Mutating a Minibinder Against a TFIIS-Type Domain-Containing Protein

The starting design is a 64-residue minibinder with three helices, and it has no reliably predicted position on its target, a TFIIS-type domain-containing protein from Pseudomonadota. All structures and outcomes here come from computation, not from an assay.

Target sequence, possibly one domain of the protein: MLESIVSQLKEYATVIADDMVIDKTGHEFTEEMQGAFERAMDFSELICPACWVKDNQTSSLTTTSKSESTELYHCEKCGFEEELAKE

Starting binder: SPNREEILRSALLARRLLIRIRRARNGEEGEEEEEEEAAADFTDEEIARLEFRLLAIYIYLFFQ

In silico complex, binder last:
Amino acid sequence: MLESIVSQLKEYATVIADDMVIDKTGHEFTEEMQGAFERAMDFSELICPACWVKDNQTSSLTTTSKSESTELYHCEKCGFEEELAKE
Amino acid sequence: SPNREEILRSALLARRLLIRIRRARNGEEGEEEEEEEAAADFTDEEIARLEFRLLAIYIYLFFQ
Repeated sequence: MLESIVSQLKEYATVIADDMVIDKTGHEFTEEMQGAFERAMDFSELICPACWVKDNQTSSLTTTSKSESTELYHCEKCGFEEELAKE
Repeated sequence: SPNREEILRSALLARRLLIRIRRARNGEEGEEEEEEEAAADFTDEEIARLEFRLLAIYIYLFFQ
């Protein structure tokens, strides 16, 4: 489970690098990254990515079991929904 | 730690959102109209911010 998540994030970091964020923001990227890490480390809850990017706010996702193999994540503030496989 | 796993799940959820946005902007078939419309609400700047934060979280978690 954790290895699968790591593999998906690794693949995605390659795509992001191809799309350029690092090339544009060199030194400034490092300072902004530190702030993003510190904000992420302050949270012990699952957060909605749509609220995170649009309002720079953290909104807790609610979790319900959709089936024996999947969970539904839902944001009451903006309506974001996504299903993920259970661990 | 519990915090690390929650951060990873949040990053995975954000990755799933970004994939959905890119499919909608590229006009790929197979998406529902409602999802396409919602995904089109994100600006280029918001997409870049999402990409940047995902990369930052990945680098922090795995390459410190």

Each step mutates the template, meaning the best binder so far, and is judged against it. Mutations are always in the binder, and target residues are identified as such.

Problem 1. Would the p.Leu12Gln, p.Arg16Lys variant hurt the binder's grip on the target?

Solution. No, it is predicted to improve it. A defined pose appears, with both helix 1 residues against a target strand. Gln12 rests on target Leu84, while Lys16 touches target Glu82 and Leu84, forms a salt bridge with that glutamate and hydrogen-bonds to the backbone of target Glu83. Lysine plausibly suits this acidic strand, although arginine is also positive and neither mutation is tested alone. Both enter the template.

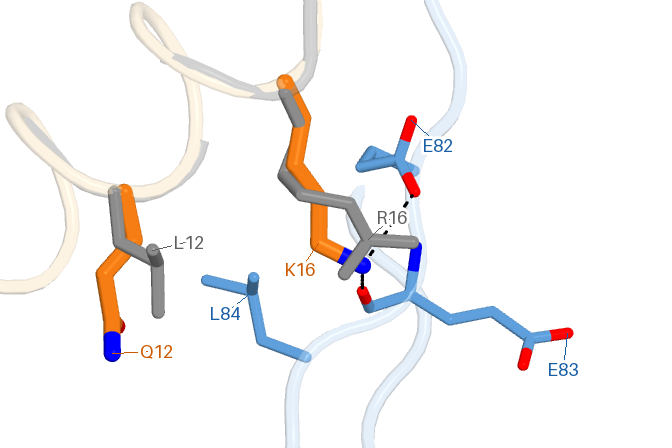
Close-up of p.Arg16Lys and p.Leu12Gln, with old side chains gray, new ones orange, and target Glu82, Glu83 and Leu84 blue. In every panel, a dashed line is a polar contact in that particular model; the text goes by what most predictions agree on, which may be fewer bonds.

Problem 2. Would p.Glu6Val, p.Arg20Leu, p.Leu55Ile and p.Ile59Arg hurt how this binder sticks?

Solution. Yes, they are predicted to hurt, so the template stays. In it, Arg20 pairs with target Glu82, Glu6 grazes target Ser44 and Leu46, and Leu55 and Ile59 of helix 3 lie by target Ala13. The variant cannot be placed reliably. Leucine cannot replace the salt bridge at position 20, which may contribute.

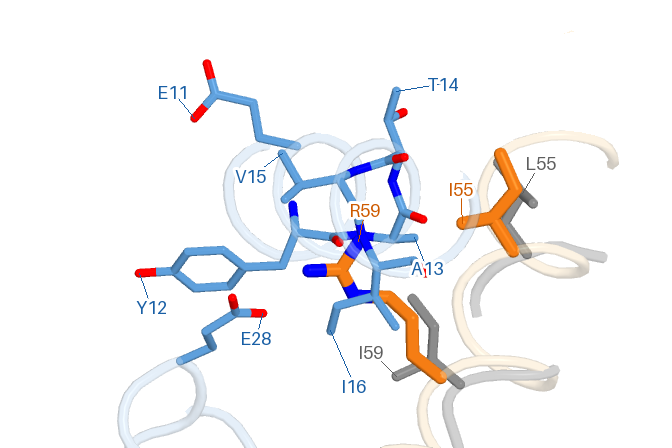
The p.Leu55Ile and p.Ile59Arg mutations, overlaid on the template's pose near target Tyr12, Ala13 and Ile16.

Problem 3. Before p.Glu6Pro and p.Leu17Arg go on the order sheet, do they hurt binding?

Solution. Yes, predicted binding suffers greatly, and the pair is dropped. Glu6 has only glancing contacts, whereas Leu17 sits on nonpolar target Pro49, Ala50 and Phe80. Arginine brings a charge to that patch and proline constrains the helix 1 backbone, but without a dependable pose neither can be singled out.

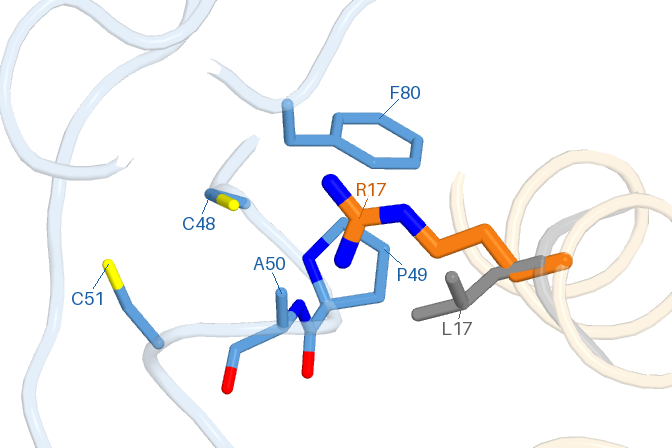
The p.Leu17Arg mutation, overlaid near target Pro49, Ala50 and Phe80.

Problem 4. Rate p.Asp41Glu with p.Tyr60Arg as positive, negative or null for affinity.

Solution. Negative, the prediction says, and neither is kept. Asp41 in helix 2 makes a backbone hydrogen bond to target Lys54, which glutamate could in principle preserve, and Tyr60 in helix 3 has no consistent partner. These contacts do not explain why the variant loses its defined pose.

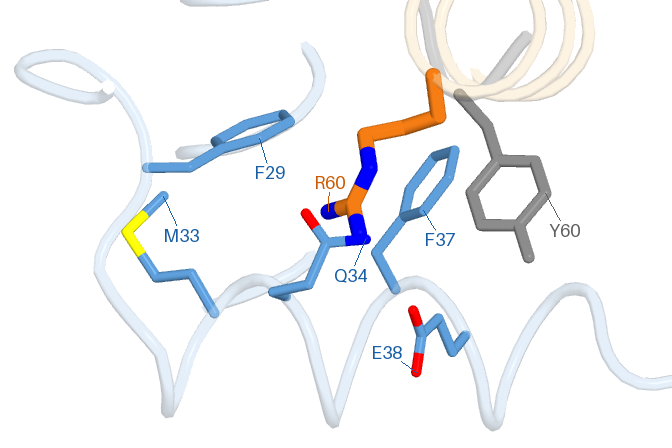
The p.Tyr60Arg mutation, overlaid near target Phe29, Phe37 and Glu38.

Problem 5. Is the version with p.Glu6Tyr, p.Leu13Tyr, p.Lys16Glu and p.Arg20Ile a better binder than the template?

Solution. No, it is predicted to be far poorer, and is discarded. The template's Leu13 nestles among target Tyr73, Phe80, Glu82 and Leu84, while Lys16 and Arg20 both pair with target Glu82. The variant, whose placement is uncertain, removes both positive charges and adds a negative one. Repulsion from the acidic strand and crowding by tyrosine at 13 are plausible causes.

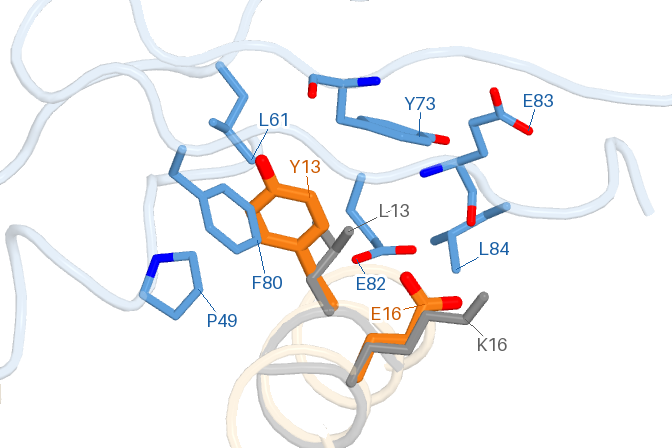
The p.Leu13Tyr and p.Lys16Glu mutations, overlaid near target Tyr73, Phe80, Glu82 and Leu84.

Problem 6. What is the net effect on binding of p.Glu6Trp, p.Glu46Ala, p.Phe52Tyr and p.Tyr60Arg?

Solution. A predicted net loss, leaving the template unchanged. Glu46 in helix 3 lies against target Val53 and forms a salt bridge with target Lys54, while the other mutated residues have little or no contact. Alanine cannot supply that charge pair, a possible reason why no clear pose emerges.

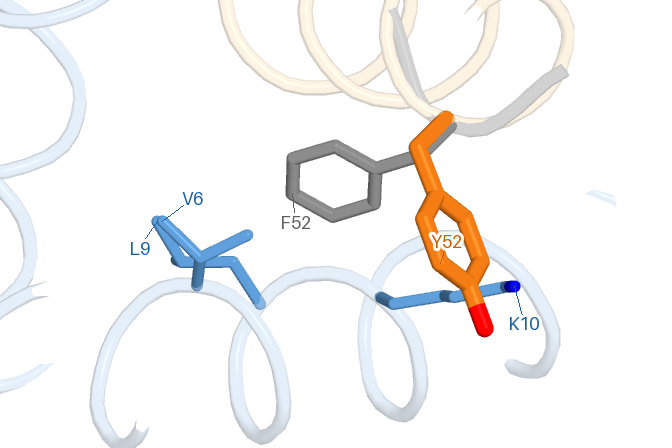
The p.Phe52Tyr mutation, overlaid near target Val6, Leu9 and Lys10.

Problem 7. Would p.Arg9Lys, p.Phe42Tyr, p.Arg49Gln and p.Arg53Met hurt the binder's grip?

Solution. Yes, they are expected to weaken it, and none is retained. In the template, Arg9 touches target Leu46 and Leu84, Arg53 touches target Ile47 and Trp52, and loop residue Phe42 covers target Ala50, Val53 and Lys54. Arg9 and Arg49 also hydrogen-bond to the target backbone, at Ala85 and Val53 respectively. The variant has no settled pose, perhaps because it gives up the reach and hydrogen bonding of these arginines all at once.

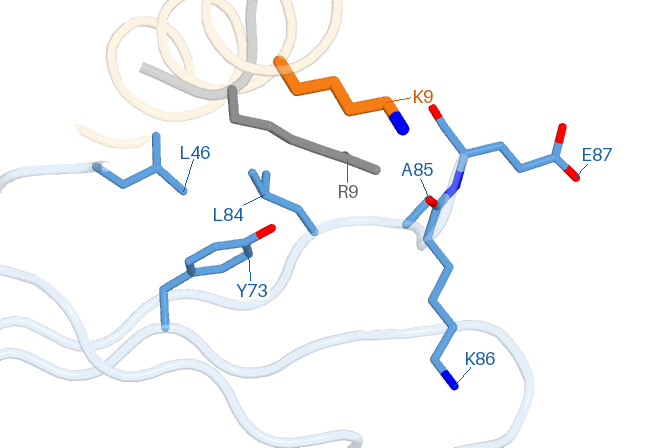
The p.Arg9Lys mutation, overlaid near target Leu46, Leu84 and Ala85.

Problem 8. Would p.Ala14Gln and p.Arg20Leu hurt how the binder sticks?

Solution. Yes, they are predicted to hurt, and the template stands. Ala14 just brushes target Pro49, and Arg20 pairs with target Glu82. As in step 2, a variant with leucine at 20 lacks a trustworthy pose. This suggests the salt bridge matters, though a larger residue at 14 could also interfere.

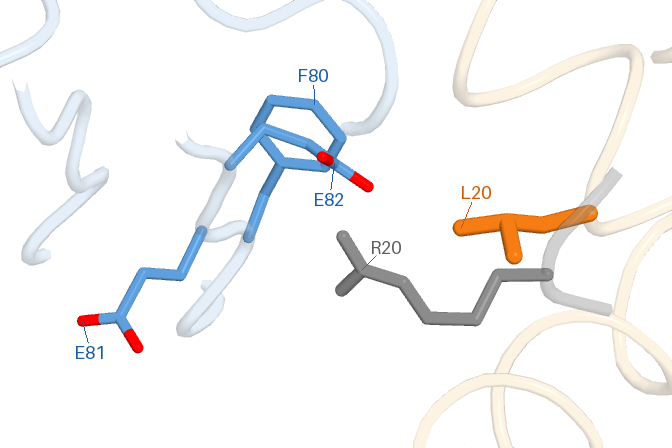
The p.Arg20Leu mutation beside target Phe80, Glu81 and Glu82.

Problem 9. Before ordering p.Arg9Ser, p.Lys16Gln, p.Ala56Leu and p.Phe62Tyr, should one expect harm to binding?

Solution. Yes, modelled binding suffers, so the set is left behind. Ala56 touches target Phe37 in the template and Phe62 has no regular partner, while the variant's contacts are unresolved. Serine is probably too short to reach the backbone of target Ala85 as Arg9 does, and neutral glutamine cannot form Lys16's salt bridge with target Glu82.

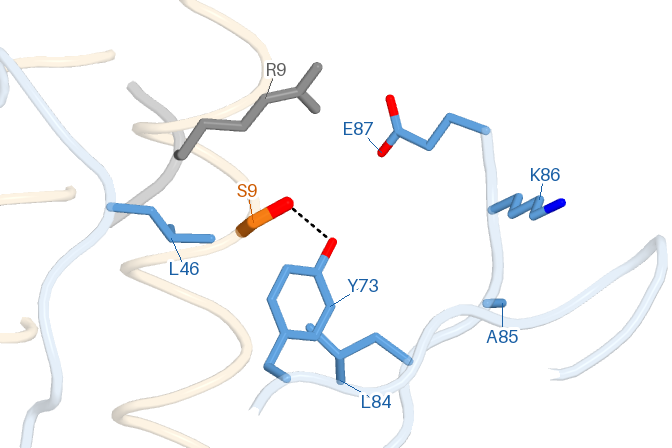
The p.Arg9Ser mutation beside target Leu46, Tyr73, Leu84 and Ala85.

Problem 10. Rate p.Asp41Gln, p.Leu55Tyr, p.Tyr60Arg and p.Phe63Leu together as positive, negative or null for affinity.

Solution. Strongly negative, by prediction, and the template is unchanged. Asp41 has its backbone bond to target Lys54, Leu55 meets target Ala13, and Tyr60 and Phe63 make no lasting contact. No convincing pose survives, and these sparse contacts do not explain so large a loss. The p.Tyr60Arg mutation also appears in steps 4 and 6, but always with others.

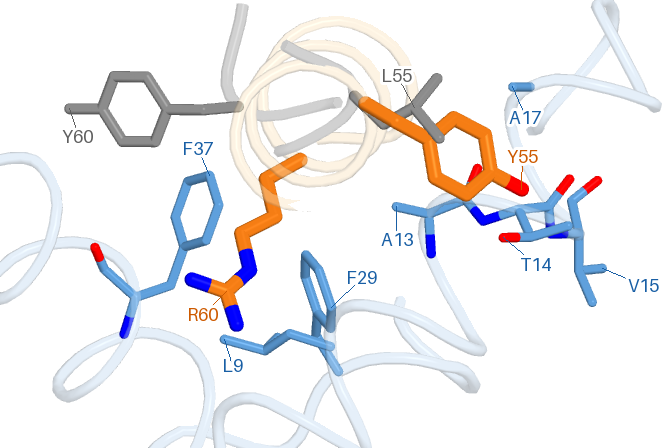
The p.Leu55Tyr and p.Tyr60Arg mutations, overlaid near target Leu9, Ala13, Phe29 and Phe37.

Problem 11. Is the p.Ile59Thr, p.Phe63Glu version a better binder than the template?

Solution. No, they are predicted to be on par, so the template stays. Position 59 trades a faint contact with target Ala13 for one with target Phe37, and position 63 engages the target with neither side chain. Binder Phe52 picks up target Ala36. The end of helix 3 seems to tolerate these polar residues because it contributes little in this pose.

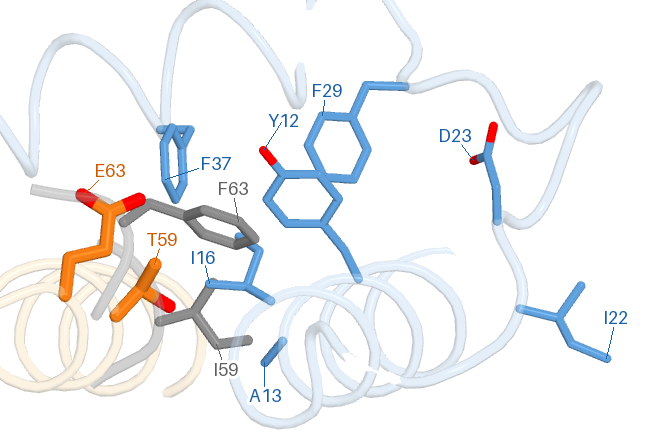
The p.Ile59Thr and p.Phe63Glu mutations with target Ala13, Phe29 and Phe37.

Problem 12. What is the net effect on binding of p.Ser10Asn, p.Leu13Ile, p.Arg53Phe and p.Ala56Leu?

Solution. A large predicted gain, and all four join the template. On helix 1, Ser10 only skims target Leu46, whereas Asn10 lies against it and hydrogen-bonds to the backbone of target Ile47. Ile13 keeps leucine's partners and adds target Pro49 and Leu61. On helix 3, Phe53 retains target Ile47 and Trp52 and adds target Phe37 and Pro49, while Leu56 reaches target Phe29 as well as Phe37.

The pose shifts, bringing binder Glu6, Ile7 and Ile57 onto target Ser44, Met41 and Phe37 respectively. Binder Leu17 and Phe42 leave target Ala50, and Lys16 leaves target Leu84. Fuller coverage of a hydrophobic, aromatic surface probably outweighs these losses, though no single mutation can take the credit. Indeed, p.Ala56Leu is also part of the poorer variant in step 9.

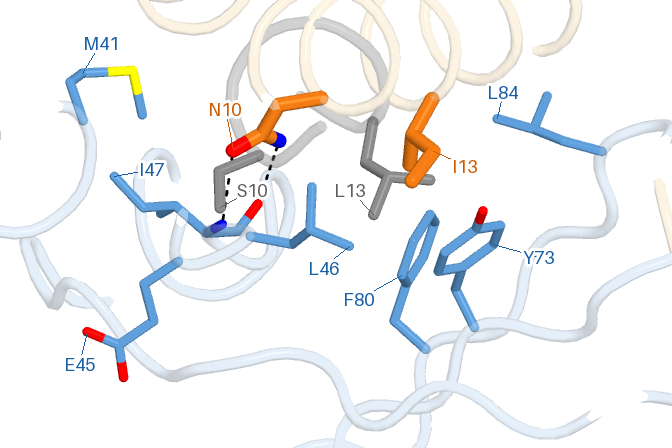
The p.Leu13Ile and p.Ser10Asn mutations with target Leu46, Ile47, Tyr73 and Phe80.

Problem 13. Would the p.Leu50Ala, p.Phe62Tyr variant hurt the binder's grip?

Solution. Yes, it is predicted to weaken it sharply, and is set aside. Leu50 rests on target Val53, which alanine scarcely reaches. Phe62 now touches target Val6 in the template, but tyrosine does not. As the binder moves, Arg49 gains a backbone hydrogen bond with target Trp52, but contacts are lost between Glu6 and target Ser44, Ile7 and target Met41, and Phe53 and target Phe37. Either original side chain may help seat helix 3.

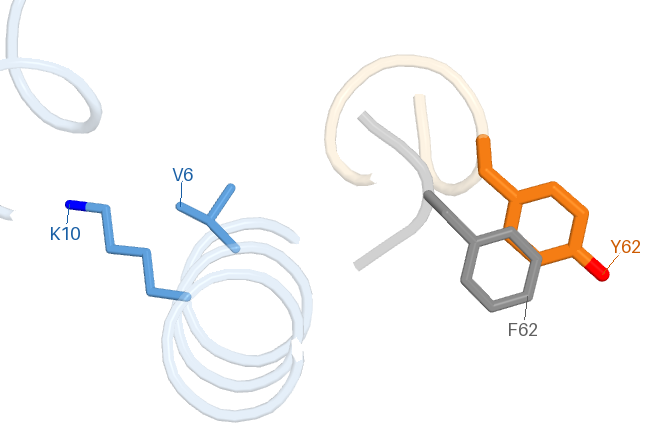
The p.Phe62Tyr mutation with target Val6 and Lys10.

Problem 14. Would p.Asp41Pro and p.Ile57Val hurt how the binder sticks?

Solution. Yes, they are predicted to hurt badly, and neither is kept. Pro41 preserves the backbone bond to target Lys54, but the shorter Val57 loses isoleucine's contact with target Phe37. In the altered pose, Arg9 and Asn10 gain contacts along a target loop, while Glu6 leaves target Ser44 and Phe53 leaves target Ile47 and Pro49. Looser hydrophobic packing may be responsible, or proline may distort helix 2.

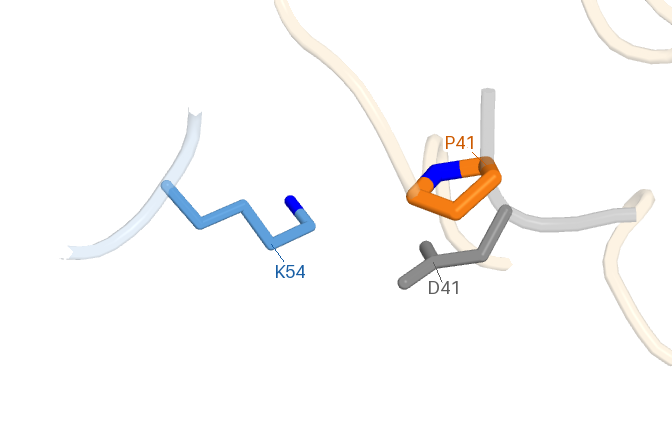
The p.Asp41Pro mutation beside target Lys54.

Problem 15. Before p.Glu6Ala, p.Ile13Leu, p.Lys16Arg and p.Phe53Arg go on the order sheet, do they hurt binding?

Solution. Yes, computed binding suffers greatly, and the template holds. Arg53 keeps only target Trp52 of phenylalanine's partners, Leu13 loses target Leu61, and Ala6 merely grazes target Ser44 and its neighbours. Arg16 still pairs with target Glu82 and adds target Leu84, but lacks lysine's bond to the backbone of target Glu83. The binder shifts, gaining backbone bonds through Arg9 and Asn10 while Tyr60 loses a hydrogen bond to target Asp42. Three mutations restore starting residues, which supports the earlier replacements as a group.

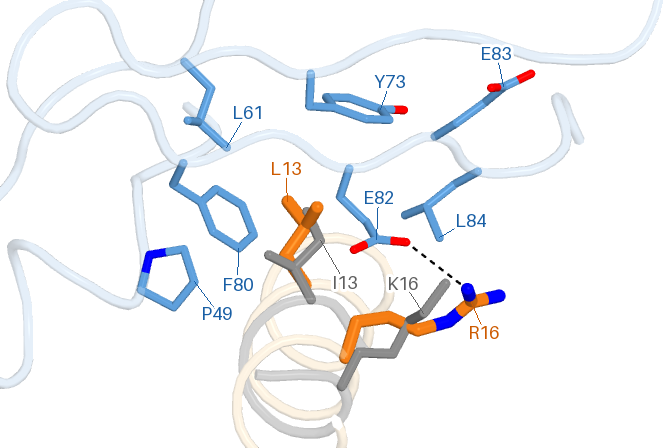
The p.Ile13Leu and p.Lys16Arg mutations with target Leu61, Tyr73, Glu82 and Glu83.

Problem 16. Rate p.Asn3Ser with p.Glu46Asp as positive, negative or null for affinity.

Solution. Strongly negative in the prediction, so both are dropped. Asp46 retains glutamate's contacts, including the salt bridge with target Lys54, but Ser3 loses asparagine's hydrogen bond to target Ser44. The pose changes, with Pro2 and Ala14 meeting target Met41 and Pro49, and Glu6 and Ile59 leaving target Ser44 and Ala13. Shorter side chains may force a poorer fit, though the contacts only partly explain the size of the loss.

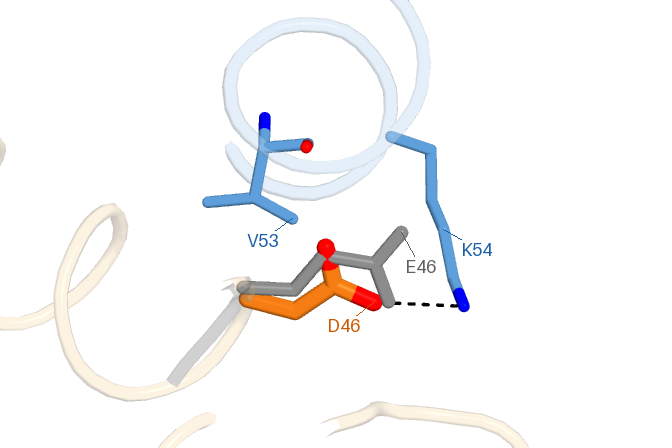
The p.Glu46Asp mutation beside target Val53 and Lys54.

Problem 17. Is the p.Glu46Arg, p.Ala48Val version a better binder than the template?

Solution. No, it is predicted to be much poorer, and is not adopted. Arg46 still lies against target Val53 and Lys54, but a like charge replaces the salt bridge, a likely penalty. Val48 loses alanine's slight contact with target Lys24. The shifted binder regains contact between Lys16 and target Leu84, but Arg9 leaves that leucine and Asp41 loses its bond to target Lys54.

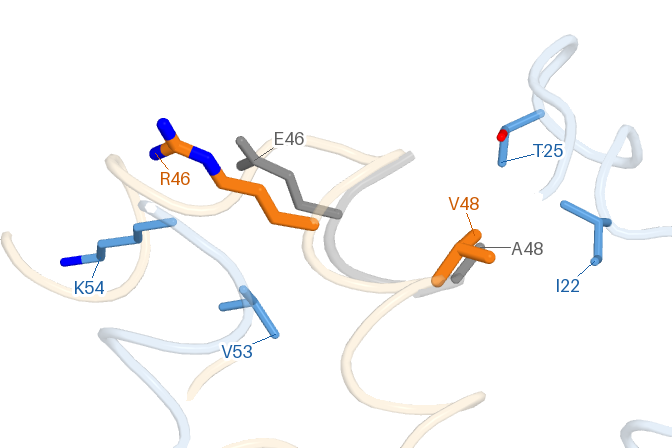
The p.Glu46Arg and p.Ala48Val mutations with target Ile22, Thr25, Val53 and Lys54.

Problem 18. What is the net effect on binding of p.Glu6Pro and p.Phe42Tyr?

Solution. A predicted net gain, and both enter the template. Their partners do not change: Pro6 touches target Ser44, and Tyr42 touches target Val53 and Lys54. The benefit may come from the adjusted pose, in which Arg9 meets target Leu46, Asn10 bonds to the backbone of target Glu45 and Phe52 reaches target Thr25, although Ile59 leaves target Ala13. Proline is often tolerated near a helix's start. These mutations also occur in the poorer variants of steps 3 and 7, so the surrounding sequence appears to matter.

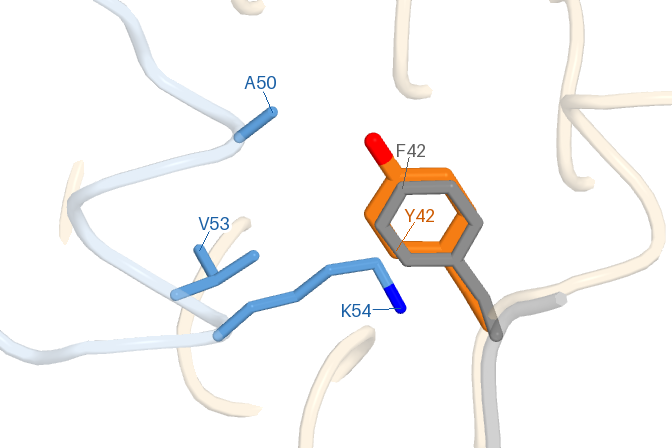
The p.Phe42Tyr mutation beside target Ala50, Val53 and Lys54.

Problem 19. Would the p.Leu17Arg, p.Phe52Glu variant hurt the binder's grip?

Solution. No, predicted binding holds about steady, and the template stays. Arg17 gives up target Pro49 but keeps target Phe80, adding a salt bridge with target Glu82 and a bond to the backbone of target Glu81. Glu52 loses phenylalanine's contacts with target Leu9, Thr25 and Phe29. As the pose moves, Asn3 gains a backbone bond with target Ser44, Leu55 meets target Ile16 and Gln12 leaves target Leu84. Polar gains may offset lost packing, so neither mutation is shown to be neutral alone.

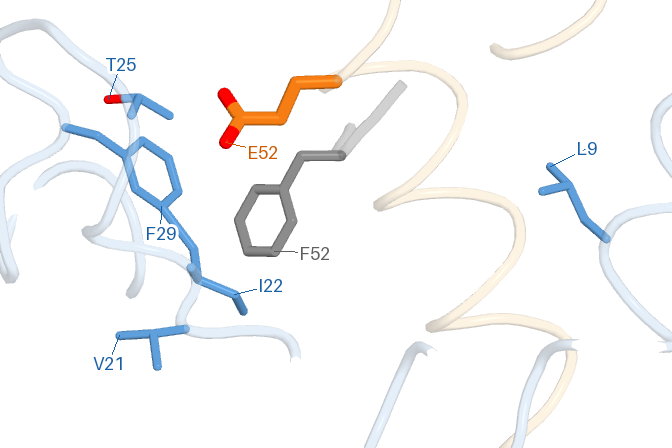
The p.Phe52Glu mutation with target Leu9, Thr25 and Phe29.

The best design overall comes from step 18 and carries p.Glu6Pro, p.Ser10Asn, p.Leu12Gln, p.Leu13Ile, p.Arg16Lys, p.Phe42Tyr, p.Arg53Phe and p.Ala56Leu. Its interface is confidently modelled, and it is predicted to bind far better than the starting design.

Its sequence: SPNREPILRNAQIARKLLIRIRRARNGEEGEEEEEEEAAADYTDEEIARLEFFLLLIYIYLFFQ

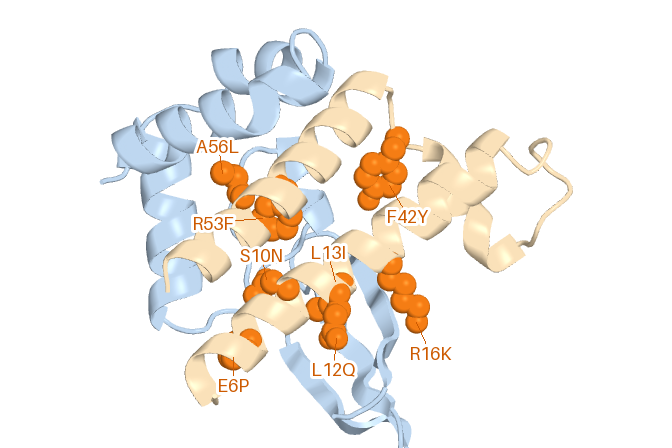
The whole final complex, with the target pale blue, the binder pale orange and side chains that differ from the start as orange spheres.

Against this target, the predictions favor hydrophobic contacts from helices 1 and 3, bordered by matched polar groups. On helix 1, they favor isoleucine at 13 among target Pro49, Leu61, Tyr73 and Phe80, and asparagine at 10 to bond to the backbone of target Glu45 and Ile47. Long positive side chains flank these, with Arg9 reaching target Tyr73 and Ala85, and Lys16 and Arg20 facing target Glu82.

On helix 3, the favored arrangement is an aromatic residue at 53 and sizeable aliphatic ones at 56 and 57 around target Phe37, with Tyr60 bonding to target Asp42. Binder Tyr42, Glu46, Arg49 and Leu50 gather around target Val53, and the glutamate pairs with target Lys54.

Because the mutations come in groups, these preferences remain inferences. The predictions argue against removing positive charge at 16 or 20, placing it at 46 or 53, or trimming the side chains at 3, 46, 50 and 57. Even conservative replacements can accompany a shifted pose and a large predicted loss.